Q: The target is a DUF5085 domain-containing protein from Staphylococcaceae.

Target sequence: MELGMLIMPYCVKITYEIDENDDWLEGLDTINDFFMDKDIYPTGPIVFQRKSIGLGEFKYTAYISLNNELQDIPELNIEYIDVLEVGPTLSEKCFDEEEFEQVYRQIETAAKDNDISIKDEPYYHVMVDYFGGTAFEIYAQLEVNDGEVNE

Starting minibinder: NRVIDVFRRRIHEAMAEASRQGKRNAVVRRLLSEEDFFALTDEDYDELREIAREAVRAFGYDPGKVAVAPLIMRGGSGPAYFLTVYMLIRPR

Folding the sequences together gives this model.
Amino acid sequence: MELGMLIMPYCVKITYEIDENDDWLEGLDTINDFFMDKDIYPTGPIVFQRKSIGLGEFKYTAYISLNNELQDIPELNIEYIDVLEVGPTLSEKCFDEEEFEQVYRQIETAAKDNDISIKDEPYYHVMVDYFGGTAFEIYAQLEVNDGEVNE
Amino acid sequence: NRVIDVFRRRIHEAMAEASRQGKRNAVVRRLLSEEDFFALTDEDYDELREIAREAVRAFGYDPGKVAVAPLIMRGGSGPAYFLTVYMLIRPR
């Protein structure tokens, strides 16, 4: 459990339609091919948020740092964010997608035990490749009042 | 250079996977220590690009475009240093 921040320069935000949810990672491969032809390419890990829409289904948003700035492409649901800044955060490692809900509860318990409020926003999931699979780092943005920190 | 040796192996593995799946690209991304990240020279970047092109050719493809991209992002309690090798694969 770490207190910190998530900061991503030259970031694009990609919002997926619900009917694209099962294939959103494949959609990123197509976008990367398109960007590569323009000398724009990803420089970091895939980061995503998901929001429950019921019946075990989610709406996904992806974040990827690029090598340079980009204009918004609204027809593809692509928004350029010069710097994505998420923080302060509580974060925890997660080694399996099946453990997401357990890790969310761990973060929420840690916040409650320290009298810290979590923003009512979907958590950020940083996908980190390691030997033998994909791991995650899950970030919850904390509520902060100016001039007041409960640490 | 340990980073070059690790990436050479990973690039070959990524190309083998991409070839089996009929993919049009392959990606290798690794989190590096601060020391390893800042020790990389322009010559190291050129060598990684050359390794990537050679791997694409070795699996029977014409390399379209390769990129080697550093990223400094902030994650957890401090900076995180990533290096990404991206290979666009074109049929011959």
């Amino acid at each position: 459990m770490e207190l910190g921040m998530l900061i991503m320069p030259y970031c694009v935000k990609i919002t997926y339609e619900i009917d694209e949810n099962d294939d959103w990672l494949e959609g990123l491969d197509t976008i990367n091919d398109f960007f590569m032809d323009k000398d724009i390419y990803p420089t970091g890990p895939i980061v995503f948020q998901r929001k429950s829409i019921g019946l075990g289904e989610f709406k996904y948003t992806a974040y990827i740092s690029l090598n340079n700035e980009l204009q918004d492409i609204p027809e593809l649901n692509i928004e350029y964010i010069d710097v994505l800044e998420v923080g302060p955060t509580l974060s925890e490692k997660c080694f399996d997608e099946e453990e997401f809900e357990q890790v969310y509860r761990q973060i929420e318990t840690a916040a409650k035990d320290n009298d810290i409020s979590i923003k009512d926003e979907p958590y950020y999931h940083v996908m980190v490749d390691y030997f033998g699979g994909t791991a995650f780092e899950i970030y919850a943005q904390l509520e902060v009042n100016d001039g007041e920190v409960n640490e | 250079n340990r980073v070059i040796d690790v990436f050479r192996r990973r690039i070959h593995e990524a190309m083998a996977e991409a070839s089996r799946q009929g993919k049009r690209n392959a990606v290798v991304r690794r989190l590096l220590s601060e020391e390893d990240f800042f020790a990389l020279t322009d010559e190291d970047y050129d060598e990684l690009r050359e390794i990537a092109r050679e791997a694409v050719r070795a699996f029977g493809y014409d390399p379209g475009k390769v990129a080697v991209a550093p990223l400094i992002m902030r994650g957890g309690s401090g900076p995180a240093y990533f290096l990404t090798v991206y290979m666009l694969i074109r049929p011959r």

A: All structures and binding changes here are computational predictions, not observations.

Q: What does swapping the binder's Lys65 to Tyr do to affinity?

A: Reduces it, by prediction. Lys65, in strand 2, forms a salt bridge with target Asp39 and a hydrogen bond to the backbone of target Met36. The variant has no reliable pose, so blaming the lost charge is an inference. The starting design remains the template, the best so far, on which each step builds.

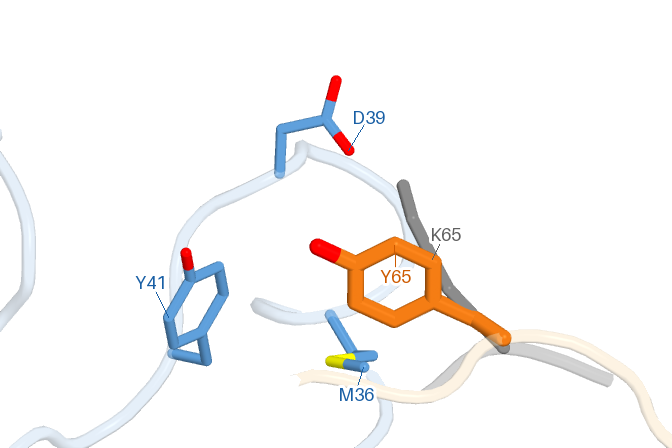
Binder Lys65 (gray) to Tyr (orange), overlaid on the earlier pose, with target Met36, Asp39 and Tyr41 in blue. Dashes in these pictures mark polar contacts in a single prediction; only those that persist from model to model count as bonds in the text.

Q: Would Ile72 to Leu, Arg74 to Asp and Gly76 to Ser together make a stronger or weaker candidate?

A: Weaker, the prediction says. In strand 2, Ile72 only grazes target Pro9, while Arg74 rests against target Ile7 and pairs with its backbone. Gly76, in the following loop, pairs with target Met5. The variant cannot be placed with confidence, and no single swap can be blamed.

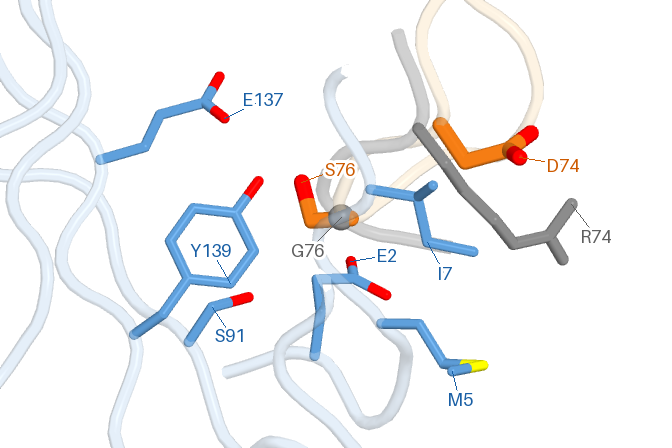
Gly76 to Ser and Arg74 to Asp, with target Met5, Ile7 and Tyr139.

Q: Is Gly76 to Arg alone a gain or a loss for binding?

A: A predicted wash, so the template stays. The backbone bond to target Met5 goes, but arginine adds a salt bridge to target Glu92 and a hydrogen bond to Ser91. It also sits near the like charge of target Lys93, so gains and costs may cancel.

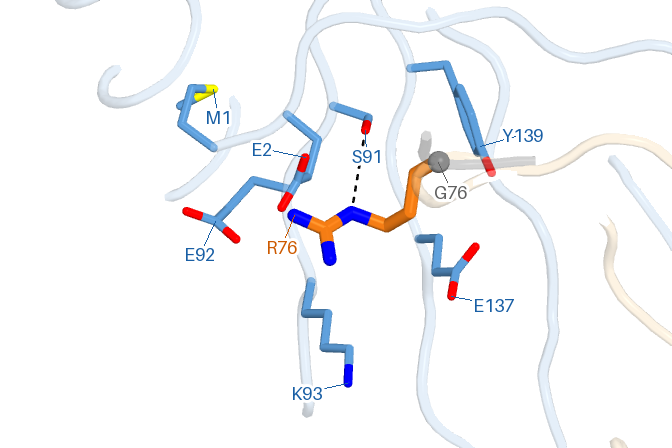
Gly76 to Arg, with target Ser91, Glu92, Lys93 and Tyr139.

Q: What do Arg74 to Lys, Ser77 to Glu and Tyr86 to Phe do to affinity?

A: They reduce predicted affinity and are dropped. Phenylalanine lacks the hydroxyl with which Tyr86, in strand 3, bonds to target Asp33. Ser77, in a loop, brushes target Glu2, which might repel a glutamate. With three swaps and no trustworthy pose, both explanations are tentative.

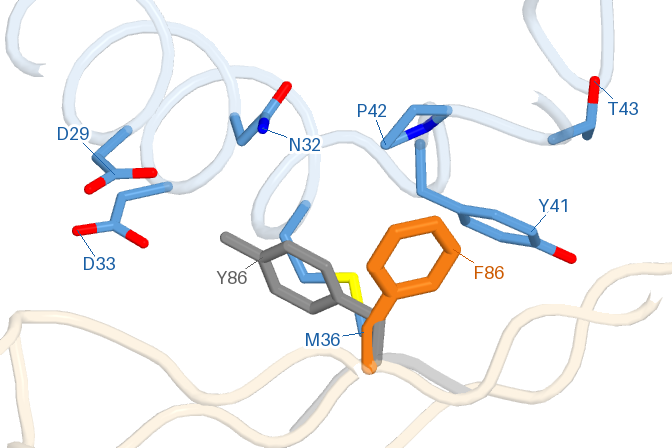
Tyr86 to Phe, overlaid on the earlier pose, with target Asn32, Asp33 and Met36.

Q: Would Leu71 to Gln make a stronger or weaker candidate?

A: Weaker, as modelled. Leu71, in strand 2, nestles against target Pro9, Thr43, Gly44 and Ser65. No dependable pose emerges for glutamine, but burying its polar amide there is plausibly costly.

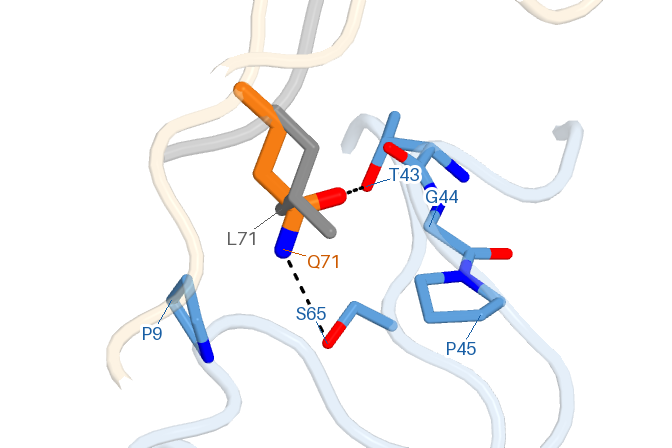
Leu71 to Gln, with target Pro9, Thr43, Gly44 and Ser65.

Q: Is Leu71 to Ser a gain or a loss?

A: A predicted loss, again without a settled pose. Serine is polar and probably too short to fill the space. Both steps suggest this site prefers a hydrophobic side chain, and the template keeps leucine.

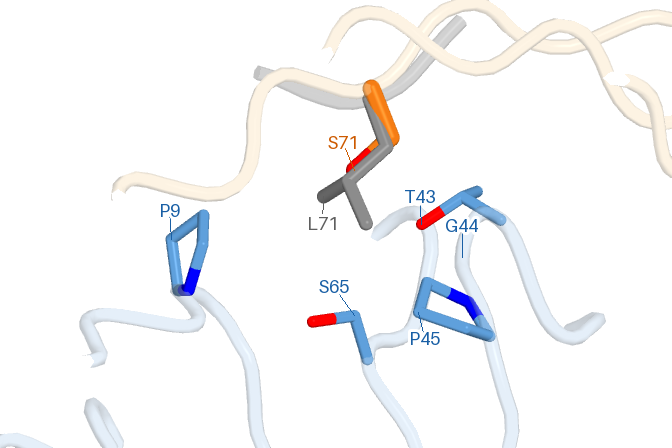
Leu71 to Ser, with target Pro9, Thr43, Gly44 and Ser65.

Q: What does Arg29 to Thr, in strand 1, do to affinity?

A: Raises it greatly, by prediction. Threonine still lies against target Gly44 and Pro45, though arginine's hydrogen bond to the Gly44 backbone goes. Elsewhere, binder Arg10 and Arg30 pick up target Asp129 and binder Val27 meets target Pro42, while some contacts fade, including binder Asn25's bond to target Asp33. A compact, strand-favoring residue may let the binder seat better. This becomes the template.

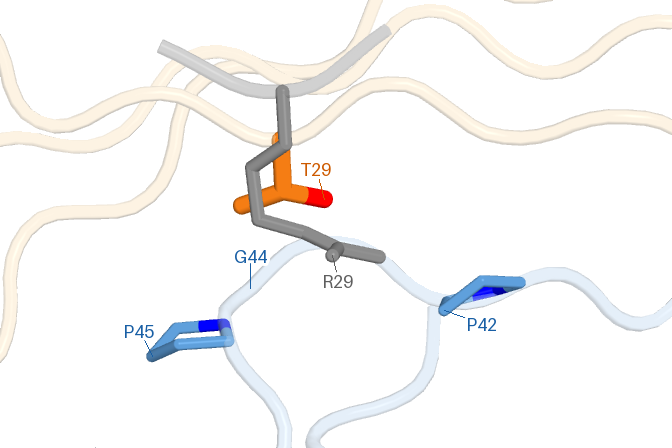
Arg29 to Thr, with target Pro42, Gly44 and Pro45.

Q: Would Thr29 to Gly, Met73 to Tyr and Thr84 to Tyr make a stronger or weaker candidate?

A: Far weaker, as computed, so none is kept. Thr29 and, in strand 2, Met73 both touch target Pro45, while Thr84, in strand 3, hydrogen-bonds to the backbone of target Thr43 and Gly44. Glycine may leave a gap and the tyrosines may crowd this patch, but no convincing pose emerges and the effects cannot be separated.

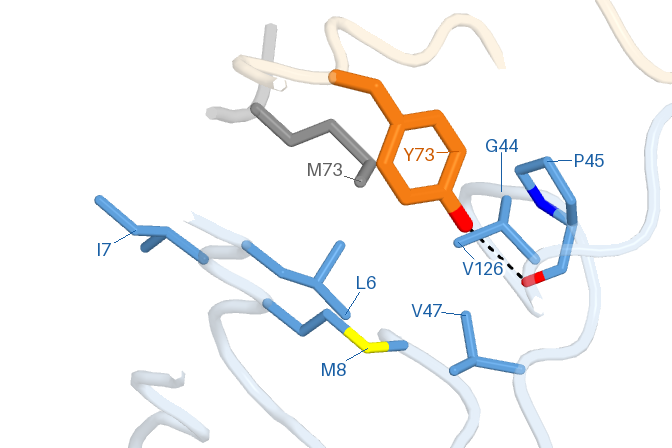
Met73 to Tyr, with target Met8, Gly44 and Pro45.

Q: Is Gly75 to Met, in strand 2, a gain or a loss?

A: A predicted gain. Glycine hardly reaches the target, whereas methionine lies against target Val126 and Glu137, and binder Ser77 gains a hydrogen bond to target Glu2. The flexible, nonpolar side chain probably fills unused space. Met75 joins the template.

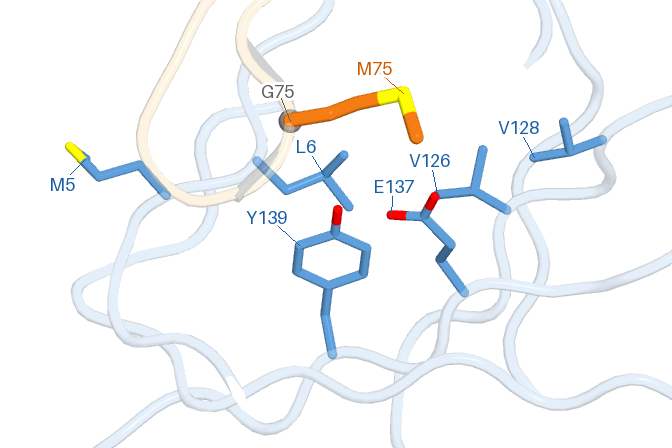
Gly75 to Met, with target Val126, Glu137 and Tyr139.

Q: What does Leu88 to Glu, in strand 3, do to affinity?

A: Leaves predicted affinity about the same. Either residue leans on target Met36. Glutamate approaches the like charge of target Asp39, perhaps offset by a new salt bridge between binder Arg24 and target Asp37. The template is unchanged.

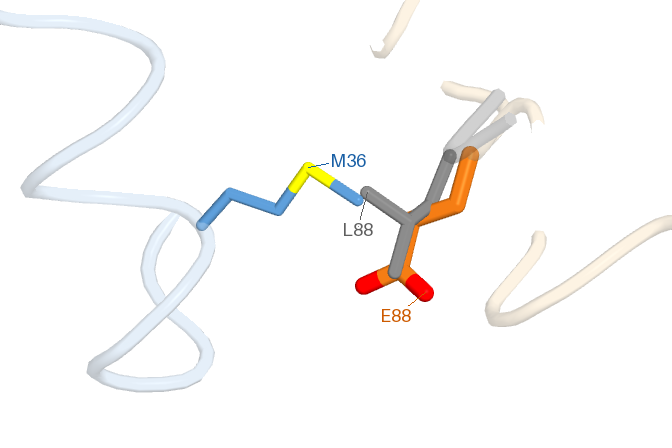
Leu88 to Glu, with target Met36.

Q: Would Gln21 to Lys, in helix 1, make a stronger or weaker candidate?

A: Neither; it is modelled as roughly equivalent and is not adopted. Glutamine has no lasting target contact, and lysine only skims target Asp23 and Glu26. The charges are complementary, but apparently too loosely engaged to matter.

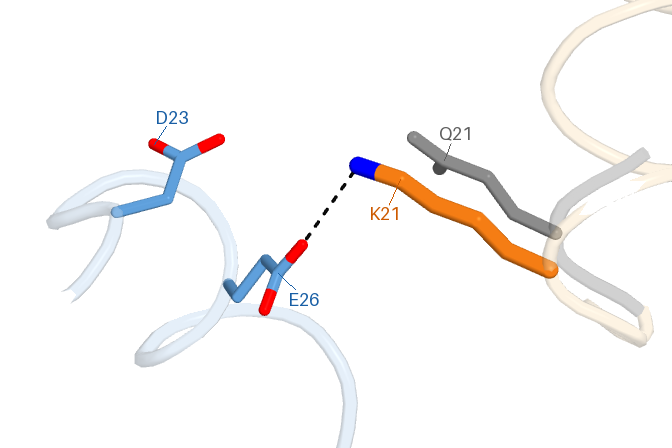
Gln21 to Lys, with target Asp23 and Glu26.

Q: Is combining Gln21 to Lys, Arg74 to Ile and Leu88 to Glu a gain or a loss?

A: A predicted gain, and all three enter the template. Lys21 now forms a salt bridge with target Glu26, and Glu88 stays on target Met36. Like arginine, Ile74 lies against target Met5 and Ile7 and pairs with the Ile7 backbone. Isoleucine suits a strand and those nonpolar neighbors, but it is never tried alone, so the credit belongs to the combination.

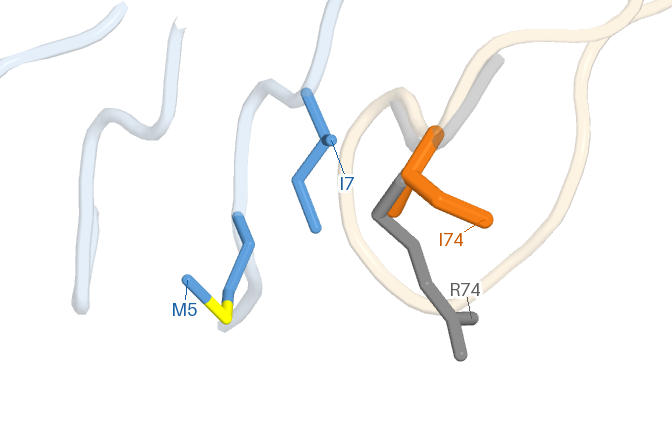
Arg74 to Ile, with target Met5 and Ile7.

Q: What does Ala69 to Leu, in strand 2, do to affinity?

A: Little, by prediction, so alanine stays. Alanine touches target Thr43, and leucine also reaches Tyr41 and Asn67. However, binder Arg24 and Asn25 lose target Met36, and binder Thr29 loses target Pro45. The added bulk seems mainly to redistribute contact.

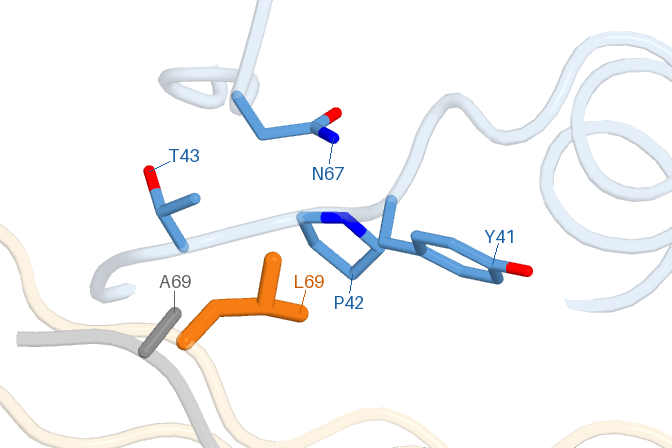
Ala69 to Leu, with target Tyr41, Thr43 and Asn67.

Q: Would Arg10 to His, Val27 to Trp and Phe82 to Trp make a stronger or weaker candidate?

A: Neither, as computed, and the template holds. In strand 1, Trp27 extends from target Pro42 to Asn32 and Phe35. In strand 3, Trp82 extends from target Pro45 to Val126 and Val128. But His10, in helix 1, gives up the salt bridge to target Asp129, which may offset the extra packing.

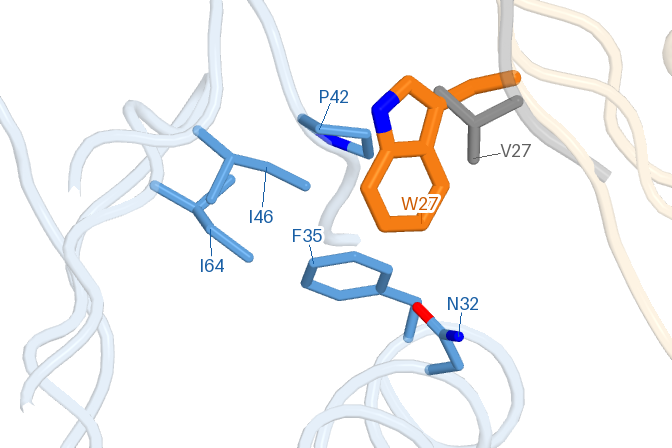
Val27 to Trp, with target Asn32, Phe35 and Pro42.

Q: Is Arg24 to Val a gain or a loss?

A: A predicted wash, so arginine stays. Both residues rest on target Met36 from a binder loop, suggesting that this contact needs no charge.

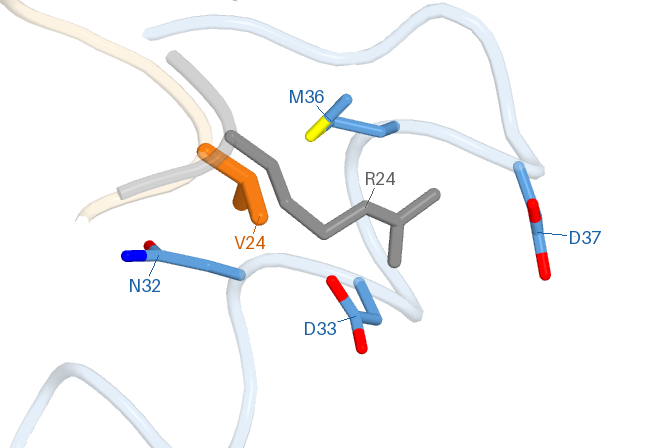
Arg24 to Val, with target Asp33, Met36 and Asp37.

Q: Which design ranks best overall?

A: The one carrying Gln21 to Lys, Arg29 to Thr, Arg74 to Ile, Gly75 to Met and Leu88 to Glu. Its interface is confidently modelled, and it is predicted to bind far better than the start.

Its sequence: NRVIDVFRRRIHEAMAEASRKGKRNAVVTRLLSEEDFFALTDEDYDELREIAREAVRAFGYDPGKVAVAPLIMIMGSGPAYFLTVYMEIRPR

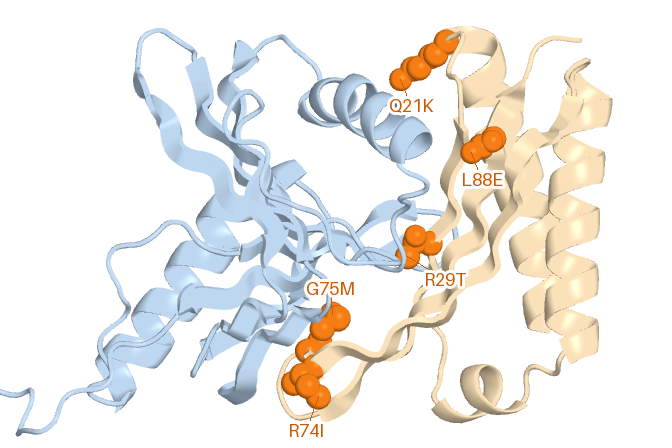
The whole final complex, with the target pale blue, the binder pale orange and side chains that differ from the start as orange spheres.

Q: What does this target want from a binder?

A: The predictions favor binder strands fitted closely over the target's Tyr41 to Pro45 stretch, with compact threonine at 29, hydrophobic Leu71, Met73 and Phe82, and Thr84 bonding to the target backbone. Alongside, binder Ile74 and Gly76 pair with the backbone of target Ile7 and Met5, and a long nonpolar residue at 75 reaches target Val126.

Around that core, the favored design offers positive charges: binder Arg10 and Arg30 to target Asp129, and binder Lys21, Lys23 and Lys65 to target Glu26, Asp29 and Asp39 respectively. Binder positions 24, 69, 76 and 88 tolerate the single swaps tried.

The predictions disfavor polar residues at 71, arginine at 29 and tyrosine at 65, and strongly disfavor glycine at 29 combined with tyrosines at 73 and 84. Larger side chains bring no expected benefit when their new contacts come at the cost of existing ones.